Mutating a minibinder against a predicted HD-superfamily hydrolase

Target, a predicted HD-superfamily hydrolase or possibly one domain of it: MTNKERFIELLRSTKREGIEKLIDFLEKTDFFTAPASTRFHMSCEGGLLQHSLNVYDCLAGLGTTTGDVQEFQAAGMRLDSIPQESIIIVALLHDLCKVNFYATEMRWRKDANQKWEQYPVYTVNDRNPYGHGEKSVMMASEFIHLTMEERYAIRWHMGMSEANIIQTYCQAAEKYPLVLFTHMADQMATSYLETNTGNKKPEDVYLGTEPAAQDPEEFAEAEPI

Starting minibinder: PRRLNPEQLPKVLEKFAEDLSYLAEYRKDNNGGSEKVRAILLRIFRRVKRAVFKIFRWLRERR

In silico complex, binder last:
Amino acid sequence: MTNKERFIELLRSTKREGIEKLIDFLEKTDFFTAPASTRFHMSCEGGLLQHSLNVYDCLAGLGTTTGDVQEFQAAGMRLDSIPQESIIIVALLHDLCKVNFYATEMRWRKDANQKWEQYPVYTVNDRNPYGHGEKSVMMASEFIHLTMEERYAIRWHMGMSEANIIQTYCQAAEKYPLVLFTHMADQMATSYLETNTGNKKPEDVYLGTEPAAQDPEEFAEAEPI
Amino acid sequence: PRRLNPEQLPKVLEKFAEDLSYLAEYRKDNNGGSEKVRAILLRIFRRVKRAVFKIFRWLRERR
């Protein structure tokens, strides 16, 4: 199953009215070929699509793992109480704002034989400035109904970017724990699963073989509070 | 390529810890009980930390 096929199958499984119109819209845009960023993570053809699926894997995993831990249930931090369709919608559409957001330029570099060659790079060309999370909410809402929880999770998926929004973010995260977990899943995908791959094809971007020698718990040292 | 970057785990957890610290201050201002709120959020942080380890182990094994 290709990444595009998996993405579309997941969206259809939500059974949301208007989902086919959303899929048709996405097919007429650059969504399935766009990068996730210009330089940092998934800066490659299909990087946006792969990033969206990586966030889904992390967010669905948080829901499954929280269901295995009774303390999460007692604290009200369970993602397994959130509808599966909401997890799909939030993860797959949170970066919808990056549709037709990037452009390709040609730049020069030396190849292995010390000869100059042109290669494509991504730059930002935002022709419809509305923001990031709020733009994704507005674009998705043209096609499907979003619940308030889903709107909040998409709107705030970048977390705190400035000191003046901290109170508002905290209010959203307390009201809808999915806000907190969506931001967490985005950080997990970006930082743990993704690299700047340049112009590599997304089909070649998958979980590689990793030595079992490094336990992630050996790197975690901080207590927050 | 999609790779496991275990060296990034502290950064992921640090971001989550930062979010919880702001939430602790917010709940203190609106709920009046800072030590109870902090204890609850610390338990939640520890649970999420274990969940993150399980998720990354599962993703590593699944490929």
């Amino acid at each position: 199953m290709t990444n595009k096929e998996r993405f579309i199958e997941l969206l259809r499984s939500t059974k949301r009215e208007g989902i086919e119109k959303l899929i048709d819209f996405l097919e007429k845009t650059d969504f399935f070929t766009a990068p996730a960023s210009t330089r940092f993570h998934m800066s490659c053809e299909g990087g946006l699509l792969q990033h969206s699926l990586n966030v889904y894997d992390c967010l669905a995993g948080l829901g499954t793992t929280t269901g295995d831990v009774q303390e999460f249930q007692a604290a009200g931090m369970r993602l397994d109480s959130i509808p599966q369709e909401s997890i799909i919608i939030v993860a797959l559409l949170h970066d919808l704002c990056k549709v037709n957001f990037y452009a390709t330029e040609m730049r020069w570099r030396k190849d292995a034989n010390q000869k100059w060659e042109q290669y494509p790079v991504y730059t930002v060309n935002d022709r419809n400035p509305y923001g990031h999370g709020e733009k994704s909410v507005m674009m998705a809402s043209e096609f499907i109904h979003l619940t308030m929880e889903e709107r909040y999770a998409i709107r705030w998926h970048m977390g705190m970017s400035e000191a003046n929004i901290i109170q508002t973010y905290c209010q959203a995260a307390e009201k809808y724990p999915l806000v907190l977990f969506t931001h967490m899943a985005d950080q997990m995908a970006t930082s743990y699963l993704e690299t700047n791959t340049g112009n590599k094809k997304p089909e070649d971007v998958y979980l590689g073989t990793e030595p079992a020698a490094q336990d992630p718990e050996e790197f975690a040292e901080a207590e927050p509070i | 390529p999609r790779r496991l970057n275990p060296e990034q785990l502290p950064k992921v957890l640090e971001k989550f810890a930062e979010d919880l610290s702001y939430l602790a201050e917010y709940r203190k201002d609106n709920n009046g009980g800072s030590e109870k709120v902090r204890a609850i959020l610390l338990r939640i942080f520890r649970r999420v930390k274990r969940a993150v380890f399980k998720i990354f182990r599962w993703l590593r094994e699944r490929r």

All structures and binding effects described here come from calculation, not from experiment.

Problem: How does the starting binder respond to p.Tyr22Ala + p.Gly32Arg + p.Phe56Met?

Solution: The candidate ranks higher and becomes the best design so far. In the binder's first helix, Ala22 keeps tyrosine's contact with target Met160 but gives up Ile166. In the connecting loop, where glycine had no steady partner, Arg32 forms a salt bridge with target Glu174. In the second helix, Met56 keeps target Tyr192 but loses Met188. Binder Arg43 also gains a salt bridge with target Glu71. The charge pairs may help, but no single mutation can be credited.

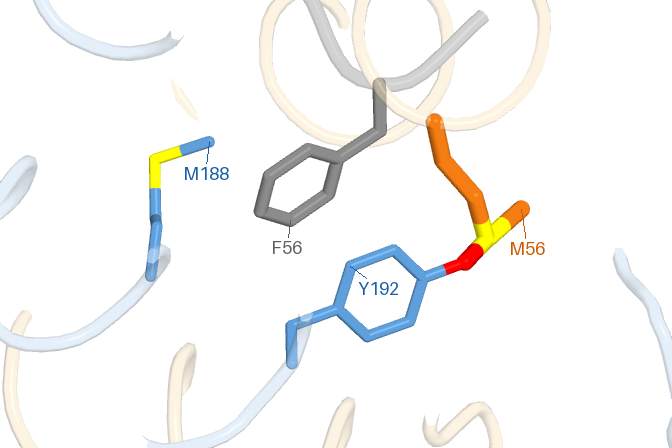
Binder p.Phe56Met beside target Met188 and Tyr192, with the old side chain gray, the new one orange and target residues blue. Here and below, any dashes link polar atoms that lie close in one sampled model; the text follows the consensus of the predictions, so the two can differ.

Problem: What does p.Ile44Gln do in the binder's second helix?

Solution: It is predicted to be strongly deleterious and is dropped. Isoleucine rests against target Glu71 and Phe72, whereas the glutamine candidate cannot be placed reliably on the target. A polar amide is probably a poor substitute for a hydrocarbon beside the phenyl ring.

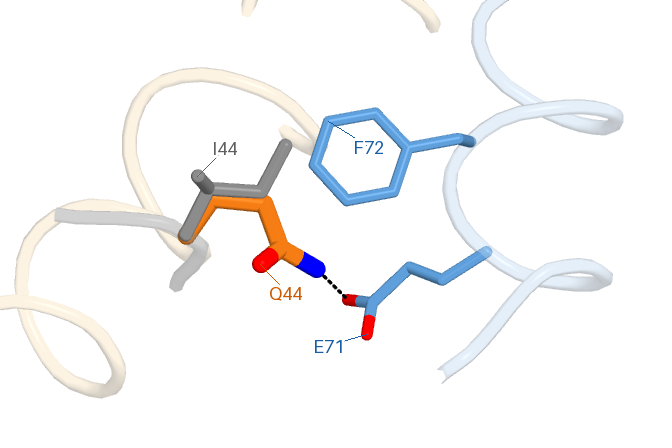
Binder p.Ile44Gln with target Glu71 and Phe72.

Problem: How does p.Arg32Gln + p.Ile44Asn + p.Phe53Asn compare with the best design so far?

Solution: It ranks far lower, with no dependable binding arrangement. The mutations remove the charge that pairs with target Glu174, the isoleucine against Glu71 and Phe72, and a second-helix ring that lies on target Pro216 and Phe219. Any of these losses could matter, and their shares cannot be separated.

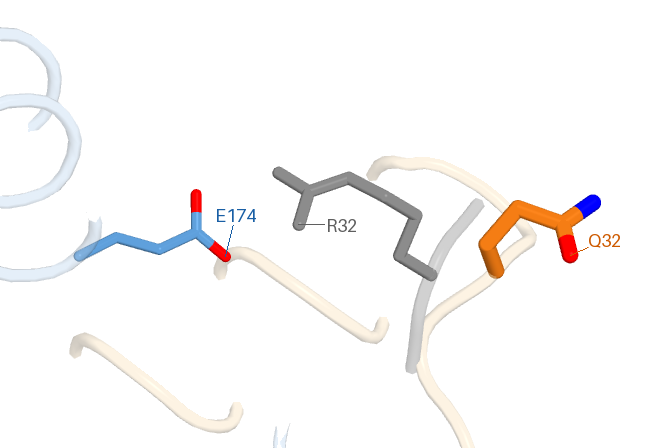
Binder p.Arg32Gln near target Glu174, with the variant overlaid on the earlier pose.

Problem: What follows from p.Leu20Gln + p.Ser21Ala + p.Arg50Tyr?

Solution: The calculation strongly disfavors the set and leaves the binder's position uncertain. In the first helix, Leu20 only grazes target Leu180, and Ser21 brushes Pro224 and Ile225. In the second, Arg50 lies on target Pro216 and pairs with Glu217, a salt bridge tyrosine cannot make. That loss is plausible as a cause, but the other mutations may contribute.

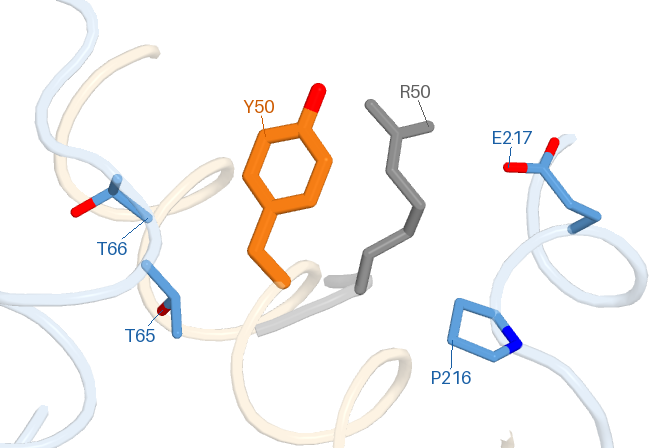
Binder p.Arg50Tyr, overlaid on the earlier pose, with target Thr65, Thr66, Pro216 and Glu217.

Problem: Is p.Phe16Met, in the first helix, an improvement?

Solution: No, it is predicted to weaken binding greatly. Phe16 presses against target Met184, and with methionine no convincing complex emerges. Both side chains are hydrophobic, so the site may need the bulk and rigidity of a ring.

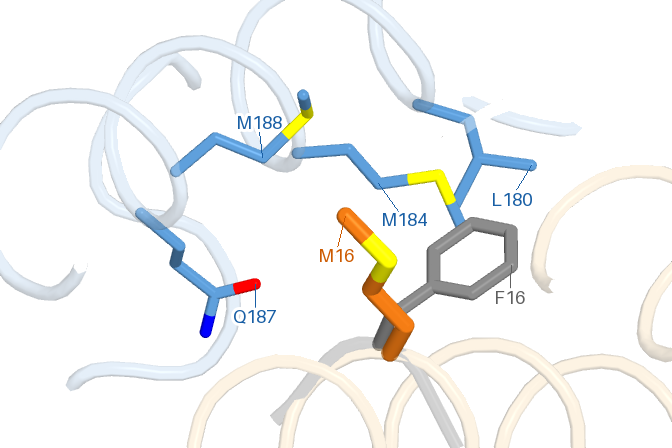
Binder p.Phe16Met among target Leu180, Met184, Gln187 and Met188.

Problem: How does p.Ala51Asp fare in the second helix?

Solution: This candidate ranks far lower. Alanine makes only glancing contact with target Thr65 and Thr66, yet aspartate leaves the model without a settled pose. Such light contacts explain little, though a larger, charged group may be hard to accommodate here.

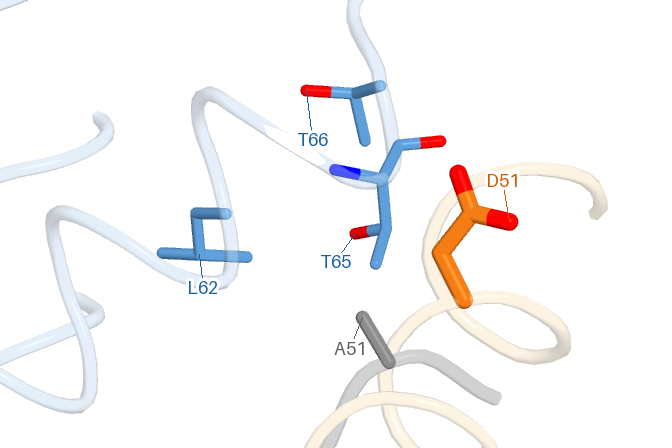
Binder p.Ala51Asp near target Leu62, Thr65 and Thr66.

Problem: What is the effect of p.Leu23Val in the first helix?

Solution: It is predicted to be harmful. Leucine sits firmly on target Cys170, while valine merely skims Cys170, Ala173 and Glu174. Binder Arg27 gains contact with Glu174, but the shorter valine, which also suits helices less well, seems to cost more. Leucine stays.

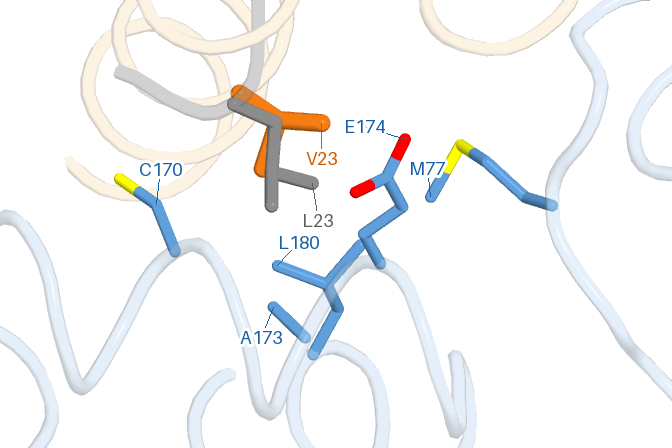
Binder p.Leu23Val with target Met77, Cys170, Ala173, Glu174 and Leu180.

Problem: What happens with p.Arg32Glu in the connecting loop?

Solution: The calculation disfavors it. The salt bridge with target Glu174 disappears, and the glutamate finds no lasting partner, as expected for one acid near another. New contacts from binder Asn5 and Pro6 to target Tyr192 do not compensate. This supports keeping a positive charge at position 32.

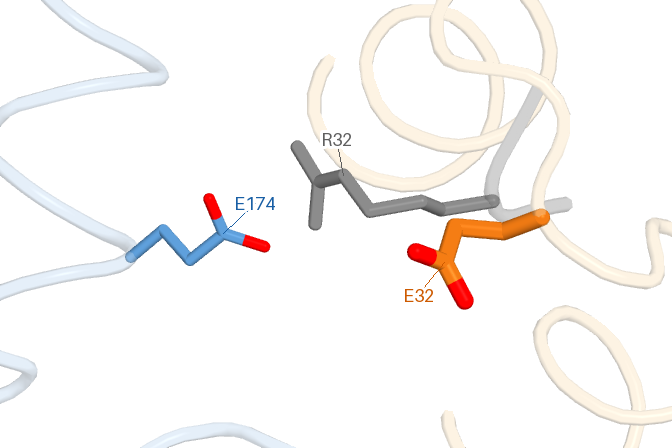
Binder p.Arg32Glu and target Glu174.

Problem: How does the first helix respond to p.Asp19Leu?

Solution: The predicted effect is severely deleterious. Asp19 hydrogen-bonds to target Tyr169 and nestles against both Tyr169 and Leu180. Leucine is similar in shape but cannot make that bond, which may be why the candidate has no trustworthy pose.

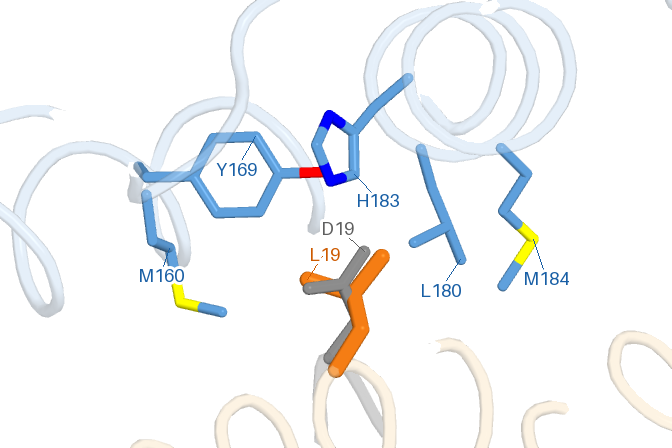
Binder p.Asp19Leu among target Met160, Tyr169, Leu180, His183 and Met184.

Problem: Where does p.Arg50Gly, in the second helix, rank?

Solution: It ranks lower than the best design so far. Glycine loses both the packing on target Pro216 and the salt bridge with Glu217, and it may loosen the helix too. Like the earlier tyrosine-containing candidate, it suggests that arginine is useful here.

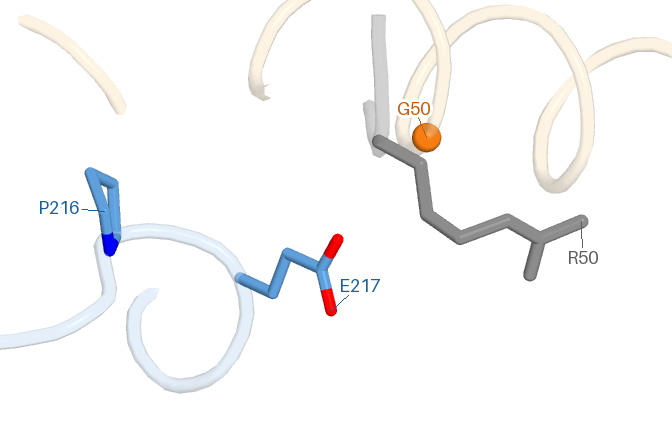
Binder p.Arg50Gly beside target Pro216 and Glu217.

Problem: What does the calculation make of p.Phe45Ala in the second helix?

Solution: It strongly disfavors the mutation. The ring lies against Glu223 in the target's C-terminal tail, and without it the binder's placement becomes unreliable. A methyl group probably leaves a gap under the tail, and packing between the binder's own helices might also suffer.

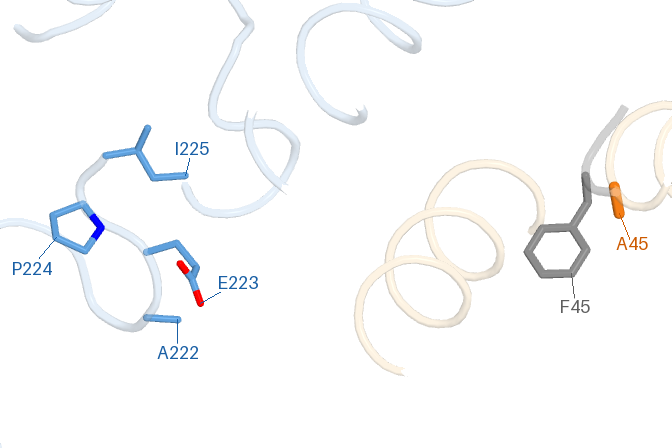
Binder p.Phe45Ala with target Ala222, Glu223, Pro224 and Ile225.

Problem: Does p.Tyr26Arg suit the first helix?

Solution: It is predicted to be very harmful. Tyrosine covers target Gln167, Cys170 and Gln171, whereas the arginine candidate yields no credible complex. This uncharged stretch of target helix appears to prefer a flat ring to a flexible, charged chain.

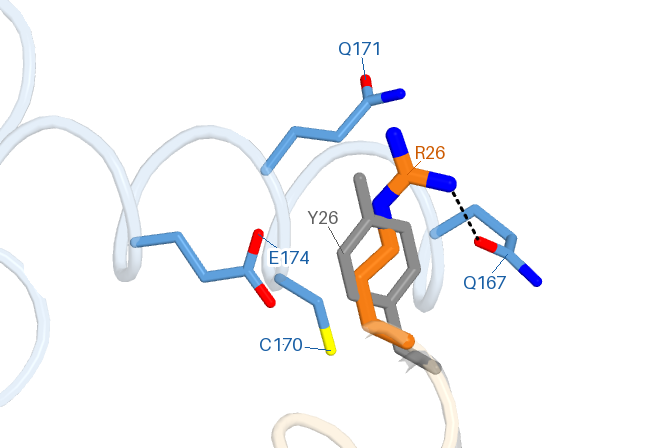
Binder p.Tyr26Arg with target Gln167, Cys170, Gln171 and Glu174.

Problem: How does p.Arg47Lys fare in the second helix?

Solution: It is predicted to be beneficial, and the candidate becomes the best design so far. Arginine lies against target Asp68 and forms salt bridges with Asp68 and Glu71. Lysine shifts its packing to Glu71 and keeps that bridge. A positive charge still faces the acidic patch, but the contacts do not explain why lysine does better.

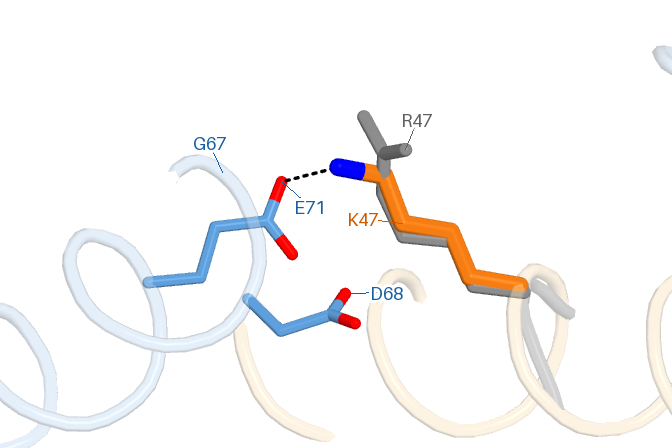
Binder p.Arg47Lys near target Gly67, Asp68 and Glu71, with the old binder overlaid on the new pose.

Problem: With Lys47 in place, what does p.Ile44Gln do?

Solution: Again it ranks far lower. Ile44 still rests on target Glu71 and Phe72, and glutamine again leaves the pose unresolved. The apparent need for a hydrophobic side chain survives the change one helical turn away.

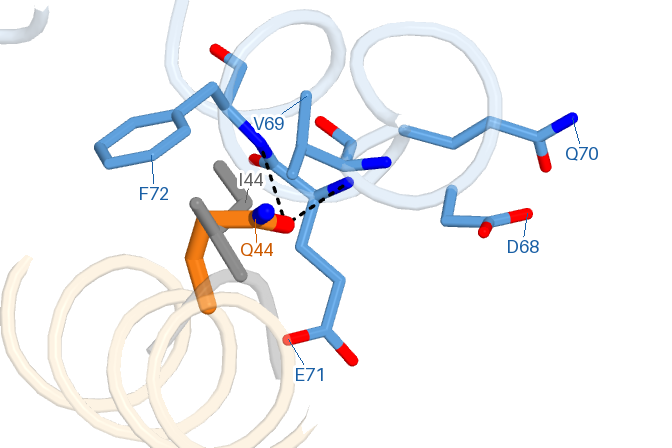
Binder p.Ile44Gln with target Asp68, Val69, Gln70, Glu71 and Phe72.

Problem: What is the effect of p.Met56Ala in the second helix?

Solution: It is predicted to strengthen binding greatly and is kept. Methionine touches target Met188 and Tyr192. Alanine gives up Met188 but stays against Tyr192 and adds a hydrogen bond to it through the binder's backbone. Elsewhere, binder Val48 gains target Met184, Leu23 trades Met77 for Leu180, and Asn5 moves a hydrogen bond from the backbone of Glu194 to that of Thr195. The small side chain plausibly lets the helix settle closer.

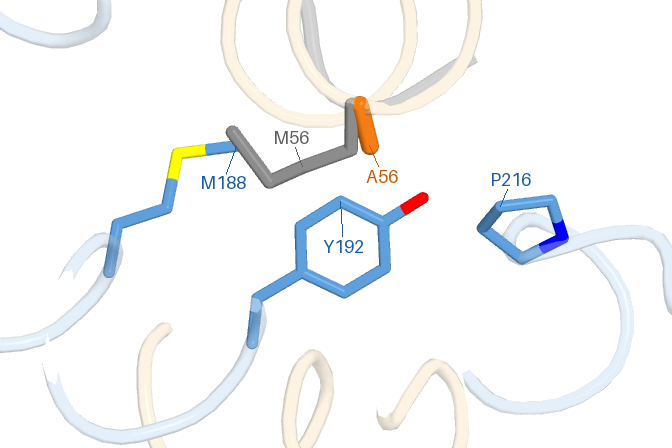
Binder p.Met56Ala with target Met188, Tyr192 and Pro216, with the old binder overlaid on the new pose.

This last candidate is the best overall. It carries p.Tyr22Ala + p.Gly32Arg + p.Arg47Lys + p.Phe56Ala, ranks far higher than the start and has a confidently predicted interface, in which Lys47 pairs with both target Asp68 and Glu71.

Final minibinder: PRRLNPEQLPKVLEKFAEDLSALAEYRKDNNRGSEKVRAILLRIFRKVKRAVFKIARWLRERR

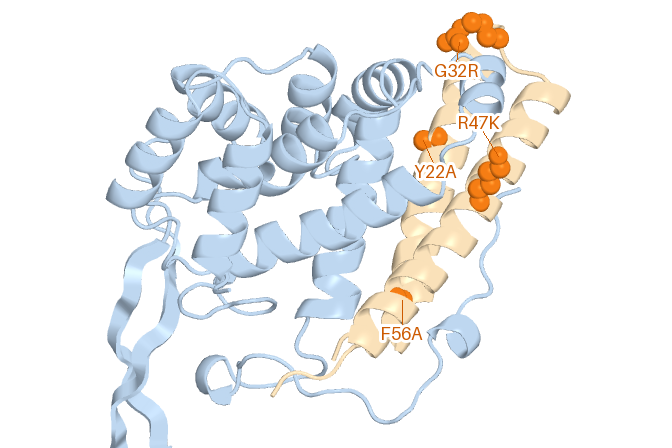
The final complex, with the target pale blue, the binder pale orange and side chains that differ from the start as orange spheres.

Against this target, the predictions favor substantial hydrophobic side chains at several binder positions: Phe16 on target Leu180 and Met184, Leu23 on Cys170, Tyr26 across Gln167, Cys170 and Gln171, Ile44 on Phe72, and Phe45 against the tail at Pro224. Binder Val12, Val52 and Ile55 also cover target Met188 in the final model, though none was varied. Small size is favored at position 56, where alanine meets target Tyr192.

Among polar contacts, the predictions favor binder Asp19 hydrogen-bonding to target Tyr169, and positive charges facing the target's acids: Arg32 at Glu174 and Lys47 at Asp68 and Glu71. Arg50 is also favored over glycine, although its bridge to Glu217 is not seen in the final model. They disfavor acids at 32 and 51, glutamine at 44, leucine at 19, shortening Leu23, and the tested replacements for the rings at 16, 26 and 45.